# Shaping a nanobody against a MoaD/ThiS family protein

The target belongs to the MoaD/ThiS family, a group of small proteins best known as sulfur carriers with a ubiquitin-like fold.

Target sequence: MIIKVKAFAKFREVFGKELDLELDDRATVEDLIATLCTSYDAHDLIFDESGTIRKYVNILKRGRHIQSLNGIKTELVDGDEVAIFPPVAGG

Starting nanobody: EVQLVESGGGVVQPGGSLRLSCAASGFPSIPPLMYWYRQAAGIERELIARITDGGNIFYVDSVKGRFTISRDNSENTMYLQMNSLRAEDTGLYYCAANSLNEERRRARAYWGQGTLVTVSS

Predicted starting complex, target first:
């Protein structure tokens, strides 16, 4: 399946404005994150040393934050759009 | 055509050692990044180590000091030396690598089939 990723702010500097990810059937957000990390050496940007996603990383699937879905286990379907961005920085 | 093949898994007693290999083939050039992941029963797959084609290395805390990742770019093979193994290290160990088509802005991750490591007395 092909997933479109849109990156913002500091994530845009690393991943570019947008890219397509080719994932296997039944892939999840976790698989999407792994593909980003393996493609762009971005593991330290997204994960802390314990393997937990850093609090400043926000991920939306079709406009919905994955915390309101199944977190990193949220399933993807072909043609889904995923956004990755930091929180808005305080002034 | 792209393949990642793990080997070297087996059964070992606590405190023992194993050396895993991941042979990569079919990539148009050596992957800039290669990874070891593991998955224990009932647990999500976790990253344990990463190595770049330039030799930059990362370990998660749970394996730091016990595991050593390395790669041989001329053979396109990655290794994981596992020492001081514990029961909690039991699981299926996967290697991963990526292809990136920068012209089309498209990336894909590739995974091996996994090699089983069992640490039991």
């Amino acid at each position: 399946m092909i997933i479109k990723v849109k990156a913002f702010a500091k994530f845009r500097e690393v991943f570019g404005k947008e890219l397509d990810l080719e994932l296997d059937d039944r892939a999840t957000v976790e698989d999407l994150i792994a593909t980003l990390c393996t493609s762009y050496d971005a593991h330290d940007l997204i994960f802390d040393e314990s393997g937990t996603i850093r609090k400043y990383v926000n991920i939306l699937k079709r406009g919905r934050h994955i915390q309101s879905l199944n977190g990193i286990k949220t399933e993807l379907v072909d043609g889904d759009e995923v956004a990755i961005f930091p929180p808005v920085a305080g002034g | 055509e792209v393949q990642l093949v793990e080997s070297g898994g087996g059964v070992v007693q606590p405190g023992g050692s194993l050396r895993l290999s991941c042979a990569a083939s079919g990539f148009p050039s050596i992957p800039p990044l290669m990874y070891w992941y593991r998955q224990a029963a009932g647990i999500e797959r976790e990253l344990i180590a990463r190595i770049t084609d330039g030799g930059n290395i990362f370990y998660v805390d749970s394996v730091k000091g016990r595991f050593t990742i390395s790669r041989d770019n001329s053979e396109n093979t990655m290794y994981l030396q596992m020492n001081s193994l514990r029961a909690e290290d039991t699981g299926l160990y996967y290697c991963a690598a990526n292809s990136l088509n920068e012209e089309r802005r498209r990336a894909r991750a590739y995974w091996g089939q996994g090699t089983l490591v069992t640490v039991s007395s």

The site spans a target strand carrying Asp20 and Glu22 and a largely helical stretch from Glu30 to Asp44. Nanobody residues are numbered sequentially along the chain, and its three variable loops are CDR1, CDR2 and CDR3. All structures and outcomes here are computed predictions, untested by experiment.

## Mutant 1: positions 54 and 107

Changing glycine 54 to leucine in CDR2 and alanine 107 to leucine in CDR3 gives a poorer predicted binder than the start, which remains the running best. Neither design can be placed reliably on the target, so contacts cannot explain the difference.

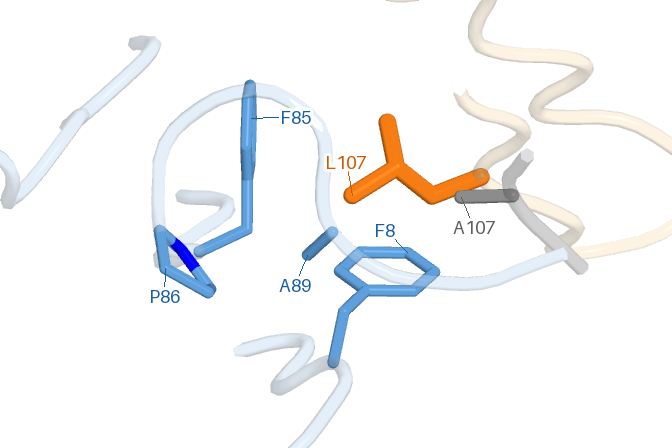
Alanine 107 (gray) to leucine (orange), with target Phe8, Phe85, Pro86 and Ala89 in blue and the old binder laid onto the new pose. These views use one predicted model apiece and draw its polar contacts as dashes; a bond that most other predictions lack is treated as absent in the text.

## Mutant 2: position 33

Leucine 33 to lysine, in CDR1, comes out ahead in the prediction and becomes the running best. The nanobody now takes a definite position, with Lys33 grazing target Ser39 and Asp41. A positive charge may suit this acidic neighborhood, though such light contact is thin evidence.

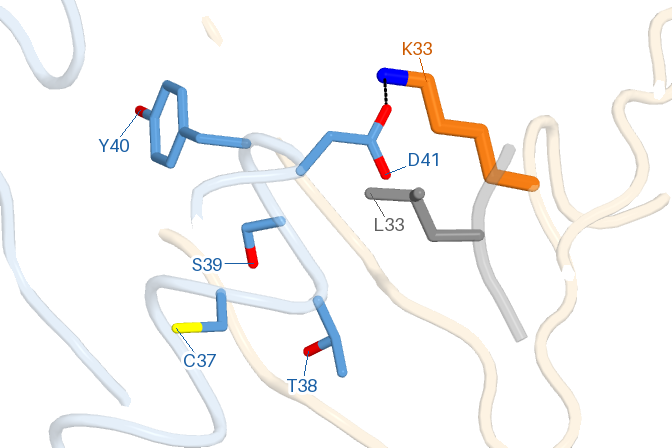
Leucine 33 to lysine, with target residues Cys37 through Asp41.

## Mutant 3: position 106

Arginine 106 to histidine, in CDR3, leaves the prediction about level and is not kept. The arginine lies against target Asp20 and forms a salt bridge with it, whereas histidine rests on Glu22 and hydrogen-bonds there. The new interaction may offset the lost one.

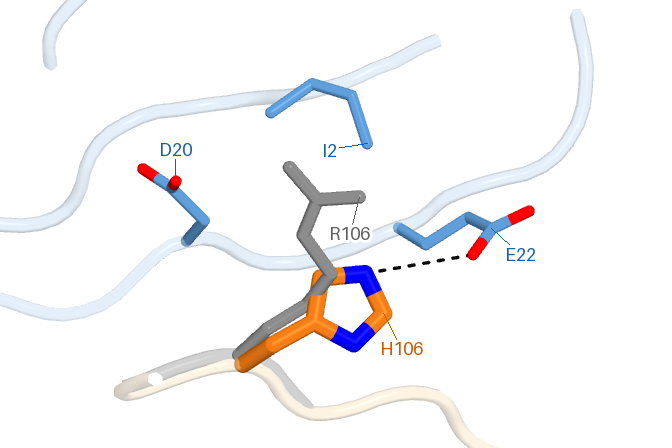
Arginine 106 to histidine, with target Ile2, Asp20 and Glu22.

## Mutant 4: positions 50 and 105

With arginine 50 to histidine in CDR2 and arginine 105 to tryptophan in CDR3, the mutant is far inferior by the score. In the running best, Arg50 forms a salt bridge with target Asp41. Arg105 touches target Leu19 and hydrogen-bonds to the backbones of Phe15, Glu18 and Asp20. The mutant has no dependable placement, plausibly because it gives up positive charge facing an acidic surface, but either substitution could be responsible.

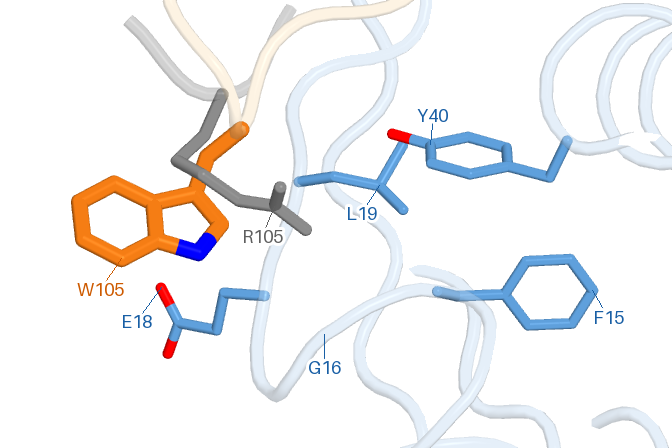
Arginine 105 to tryptophan, with target Phe15, Gly16, Glu18, Leu19 and Tyr40.

## Mutant 5: positions 108 and 109

Arginine 108 to asparagine and alanine 109 to tyrosine, both in CDR3, come out far behind in the prediction. Arg108 forms salt bridges with target Glu22 and Asp24, and Ala109 sits against Thr35 on the target helix. Once both change, the binding geometry becomes uncertain. Asparagine lacks arginine's charge and reach, and tyrosine may crowd the helix.

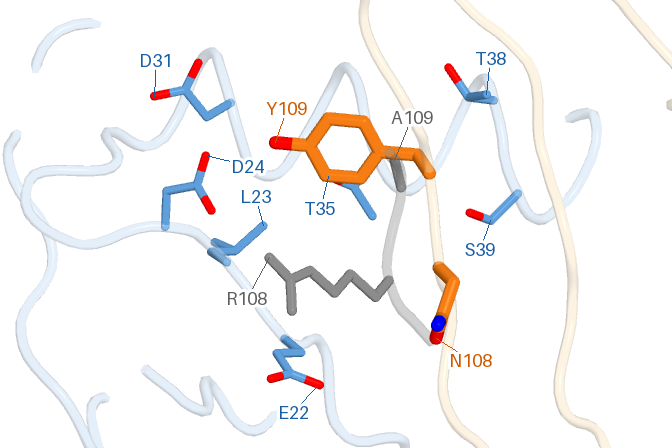
Arginine 108 to asparagine and alanine 109 to tyrosine, with target Glu22, Asp24, Thr35 and Thr38.

## Mutant 6: positions 29 and 33

Serine 29 to phenylalanine and lysine 33 to tyrosine, both in CDR1, roughly tie with the running best and are not carried forward. Position 29 has no lasting target contact in either form. Tyr33 leans on target Asp41, and the binder's Tyr35 gains a hydrogen bond to the backbone of target Cys37. Extra contacts do not always improve a design.

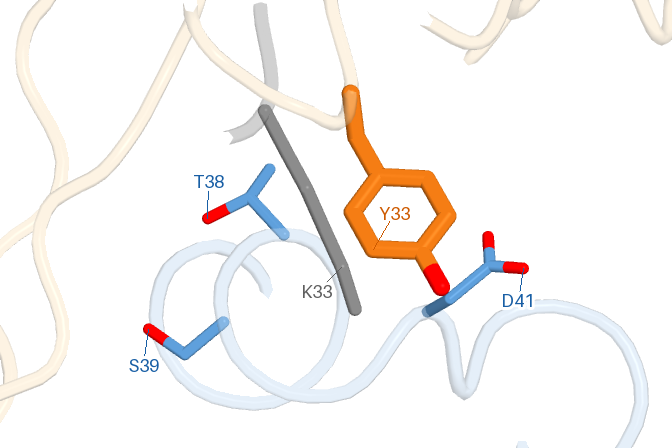
Lysine 33 to tyrosine, with target Thr38, Ser39 and Asp41.

## Mutant 7: position 58

Phenylalanine 58 to lysine, in CDR2, makes a better predicted binder and joins Lys33 in the running best. Phenylalanine has no regular partner on the target, while lysine forms a salt bridge with Asp44. Its long, positively charged side chain probably helps by bringing another target acid into the interface.

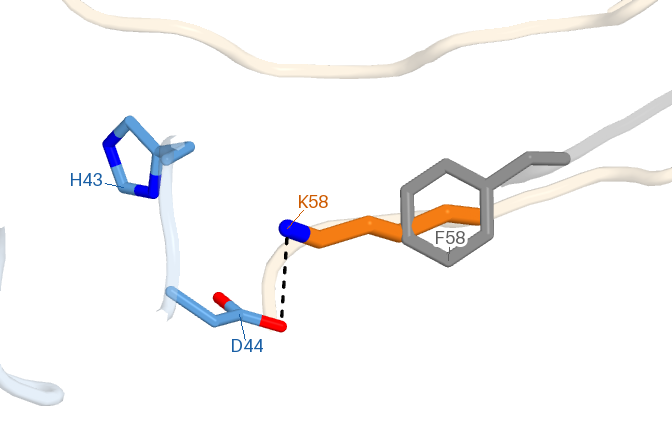
Phenylalanine 58 to lysine, with target His43 and Asp44.

## Mutant 8: position 108

On its own, arginine 108 to tyrosine yields a much poorer predicted binder. Tyrosine cannot reproduce the salt bridges from this CDR3 position to target Glu22 and Asp24, and the nanobody no longer docks convincingly. Together with mutant 5, this suggests that neither a small polar group nor a large ring can stand in for the positive charge.

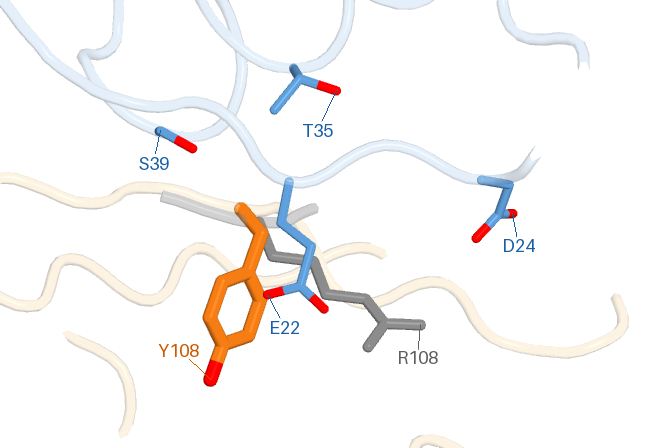
Arginine 108 to tyrosine, with target Glu22, Asp24, Thr35 and Ser39.

## Mutant 9: position 100

Leucine 100 to isoleucine, in CDR3, is inferior by the score. Leucine rests on target Tyr40, and isoleucine touches Ser39 as well. Elsewhere, binder Arg106 gains contact with target Ile2, while binder Arg45 loses its salt bridge to target Asp31. That loss might contribute, but the contacts offer no clear cause.

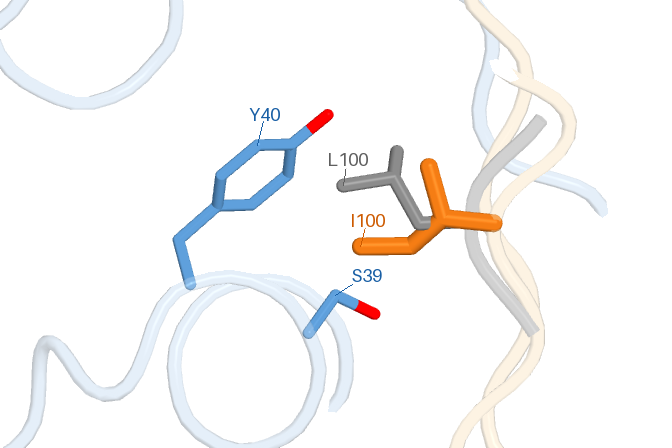
Leucine 100 to isoleucine, with target Ser39 and Tyr40.

## Mutant 10: positions 100 and 103

Pairing leucine 100 to isoleucine with glutamate 103 to alanine also comes out behind in the prediction. Ile100 again touches target Ser39 and Tyr40, and binder Arg106 again meets target Ile2. Position 103, also in CDR3, has no stable contact either way. No salt bridge is lost this time, which weakens that explanation for mutant 9.

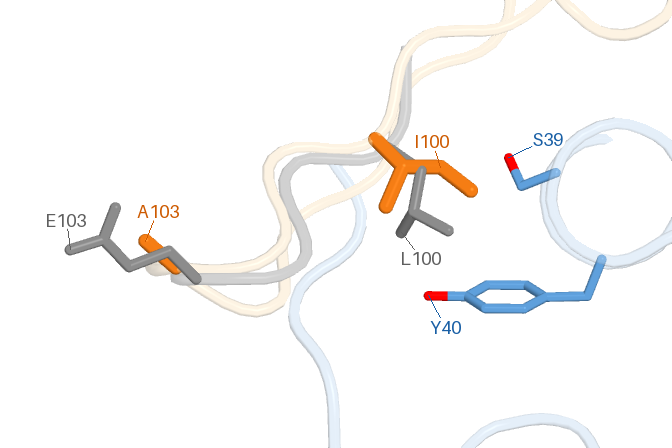
Leucine 100 to isoleucine and glutamate 103 to alanine, with target Ser39 and Tyr40.

## Mutant 11: positions 50 and 98

Arginine 50 to lysine in CDR2, with asparagine 98 to glutamine in CDR3, gives a poorer predicted binder. Lys50 preserves the salt bridge to target Asp41. Asn98 touches target Thr38 and Ser39, whereas Gln98 leaves Thr38 and hydrogen-bonds to the Ser39 backbone. At target Thr38, binder Tyr37 trades packing for a hydrogen bond and binder Ala109 gains contact. Nothing here obviously accounts for the decline.

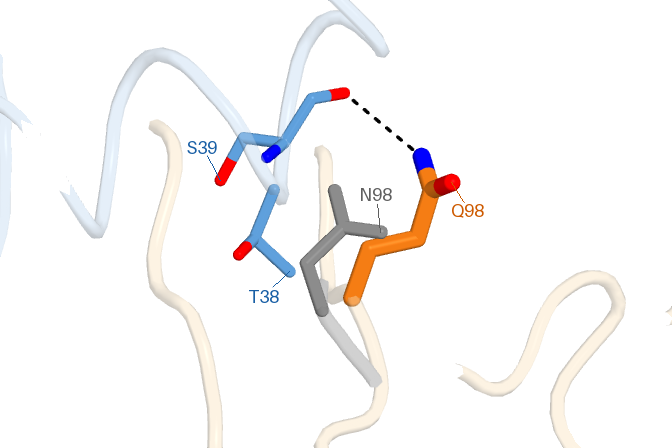
Asparagine 98 to glutamine, with target Thr38 and Ser39.

## Mutant 12: positions 33 and 56

Returning lysine 33 to leucine while changing asparagine 56 to aspartate in CDR2 is superior by the score, and both substitutions are kept. By now Lys33 lies against target Asp41, as does its replacement, and position 56 makes no consistent contact in either form.

The differences lie nearby. Binder Tyr35 and Asn98 gain hydrogen bonds to the backbones of target Cys37 and Ser39, respectively, and binder Tyr37 gains one to target Thr38. These may outweigh reduced packing on Thr38 and the loss of binder Arg45's salt bridge to Asp31, though neither substitution can be credited alone.

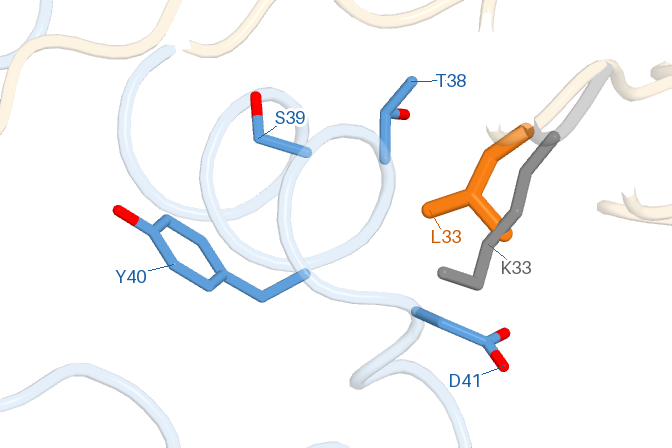
Lysine 33 to leucine, with target residues Thr38 through Asp41.

## Mutant 13: positions 35 and 50

Tyrosine 35 to lysine in CDR1 and arginine 50 to tyrosine in CDR2 put the mutant far behind in the prediction. Tyr35 normally rests on target Thr38 and hydrogen-bonds to the Cys37 and Thr38 backbones, while Arg50 pairs with target Asp41. The mutant finds no reliable orientation. Its net charge is unchanged, which suggests that where the ring and the charge sit is what matters.

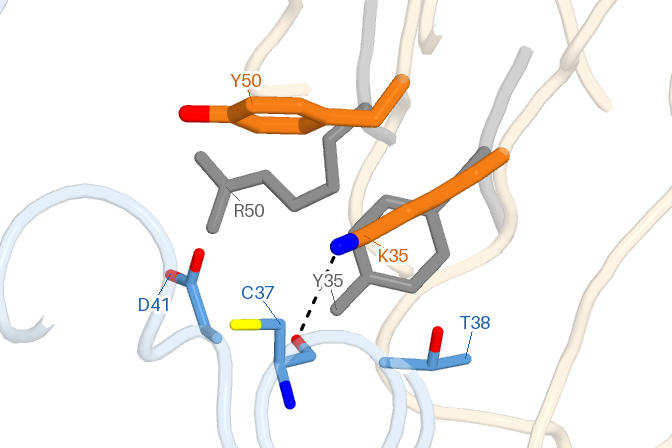
Tyrosine 35 to lysine and arginine 50 to tyrosine, with target Cys37, Thr38 and Asp41.

## Mutant 14: positions 32 and 100

Proline 32 to glutamate in CDR1, combined with leucine 100 to isoleucine, produces a better predicted binder and a new running best. Neither residue at 32 holds a target contact. Position 100 stays against target Tyr40, which binder Leu33 now touches too. Removing proline might let CDR1 settle closer. However, the background has changed since mutants 9 and 10, so isoleucine's share in the result is unknown.

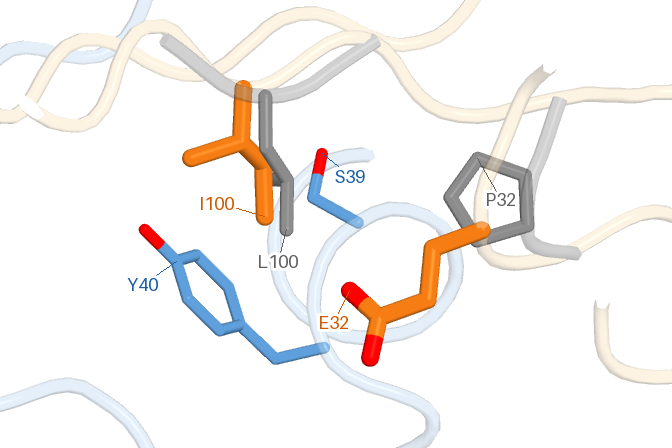
Proline 32 to glutamate and leucine 100 to isoleucine, with target Ser39 and Tyr40.

## Mutant 15: positions 35 and 58

Tyrosine 35 to leucine plus lysine 58 to proline is markedly inferior by the score. Leu35 still touches target Thr38 but loses tyrosine's contact with His43 and its hydrogen bonds to the Cys37, Thr38 and Asp41 backbones. Lys58 has salt bridges to target Asp41 and Asp44, while proline only brushes Asp41. Binder Leu33 also leaves target Tyr40. A new salt bridge from binder Glu44 to target Lys73 apparently cannot make up for these losses.

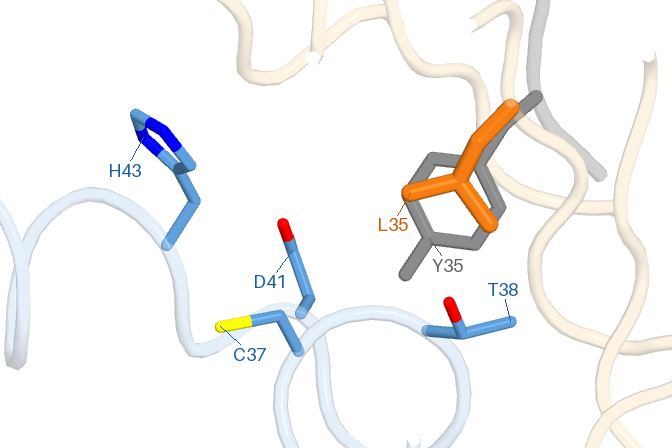
Tyrosine 35 to leucine, with target Cys37, Thr38, Asp41 and His43.

## Mutant 16: position 28

Proline 28 to threonine, in CDR1, is about even by the score, so proline stays. Neither side chain engages the target steadily, which fits the neutral result. The salt bridge between binder Glu44 and target Lys73 appears again, with no evident benefit.

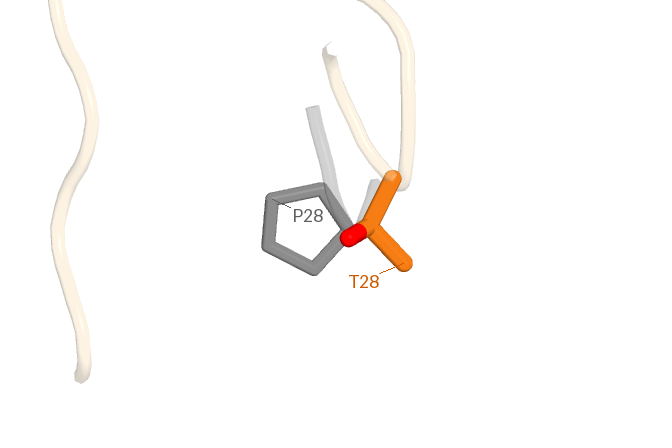
Proline 28 to threonine, with no target residue near enough to draw.

## Mutant 17: position 98

Changing asparagine 98 to histidine in CDR3 makes a far poorer predicted binder. Histidine touches target Thr38 and Ser39 but lacks asparagine's hydrogen bond to the Ser39 backbone. Binder Leu33 also loses target Tyr40, and target Asp41 loses its hydrogen bond from binder Tyr35 and its salt bridge with binder Lys58. The bulkier ring may nudge the surrounding interface out of alignment.

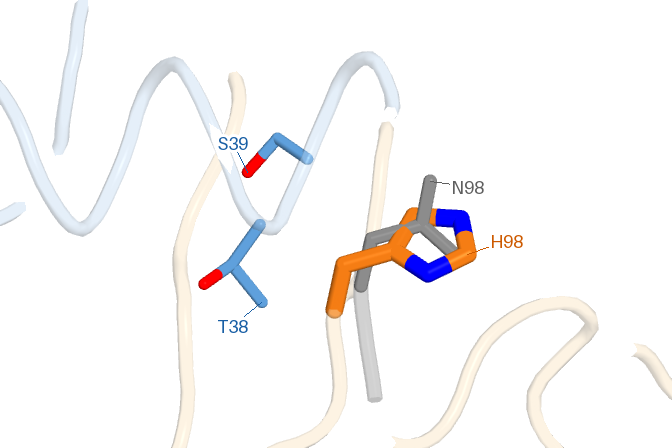
Asparagine 98 to histidine, with target Thr38 and Ser39.

## Mutant 18: position 102

Glutamate 102 to tyrosine, in CDR3, comes out ahead in the prediction and is kept. Neither residue has a persistent target contact, so the contacts do not explain the gain. Less negative charge on a loop approaching an acidic surface is one possibility, and a shift in loop shape is another.

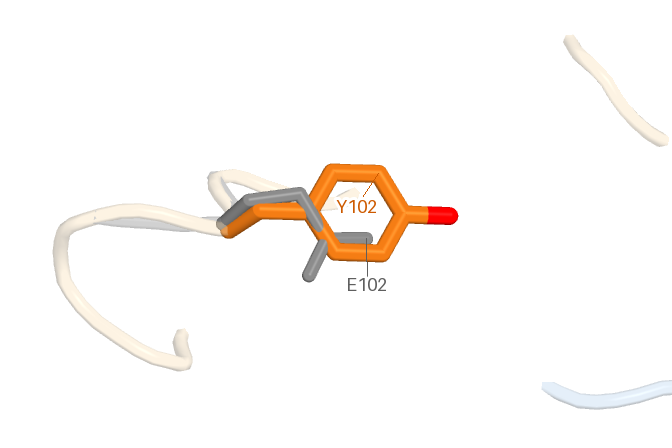
Glutamate 102 to tyrosine, with no target residue close enough to show.

## The best design

Mutant 18 is the overall best, far ahead of the start in the prediction and with a confidently modelled interface. It differs from the start by carrying Glu32, Asp56, Lys58, Ile100 and Tyr102.

Final nanobody: EVQLVESGGGVVQPGGSLRLSCAASGFPSIPELMYWYRQAAGIERELIARITDGGDIKYVDSVKGRFTISRDNSENTMYLQMNSLRAEDTGLYYCAANSINYERRRARAYWGQGTLVTVSS

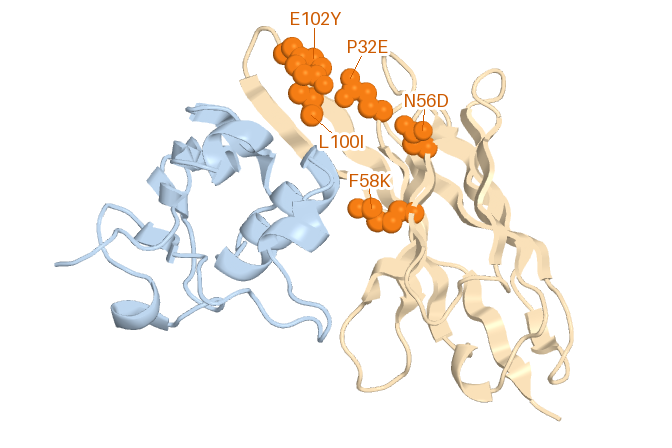
The final complex, with the target pale blue, the binder pale orange and side chains that differ from the start as orange spheres.

## What this target wants

The predictions favor long, positive side chains placed against particular target acids: binder Arg50 at Asp41, Lys58 at Asp44 and Arg108 at Glu22. Binder Arg106 pairs with target Asp20, although histidine does about as well there. CDR3 also joins the target strand through backbone hydrogen bonds from Arg105 and Ala107.

Around the target's Cys37 to His43 stretch, the favored design uses tyrosines at binder positions 35 and 37 and a compact asparagine at 98 to supply hydrogen bonds. Its nonpolar Leu33, Ile100 and Ala107 gather on target Tyr40, and its small Ala109 fits against target Thr35 and Thr38.

The clearest things to avoid are an uncharged residue at binder position 108 and a bulkier one at 98. Replacing Tyr35 or Arg50 also looks costly, though that evidence comes only from paired substitutions. The best design gains acids at 32 and 56, outside the steady contacts, so the predictions seem to favor well-placed positive charge over simply adding more of it.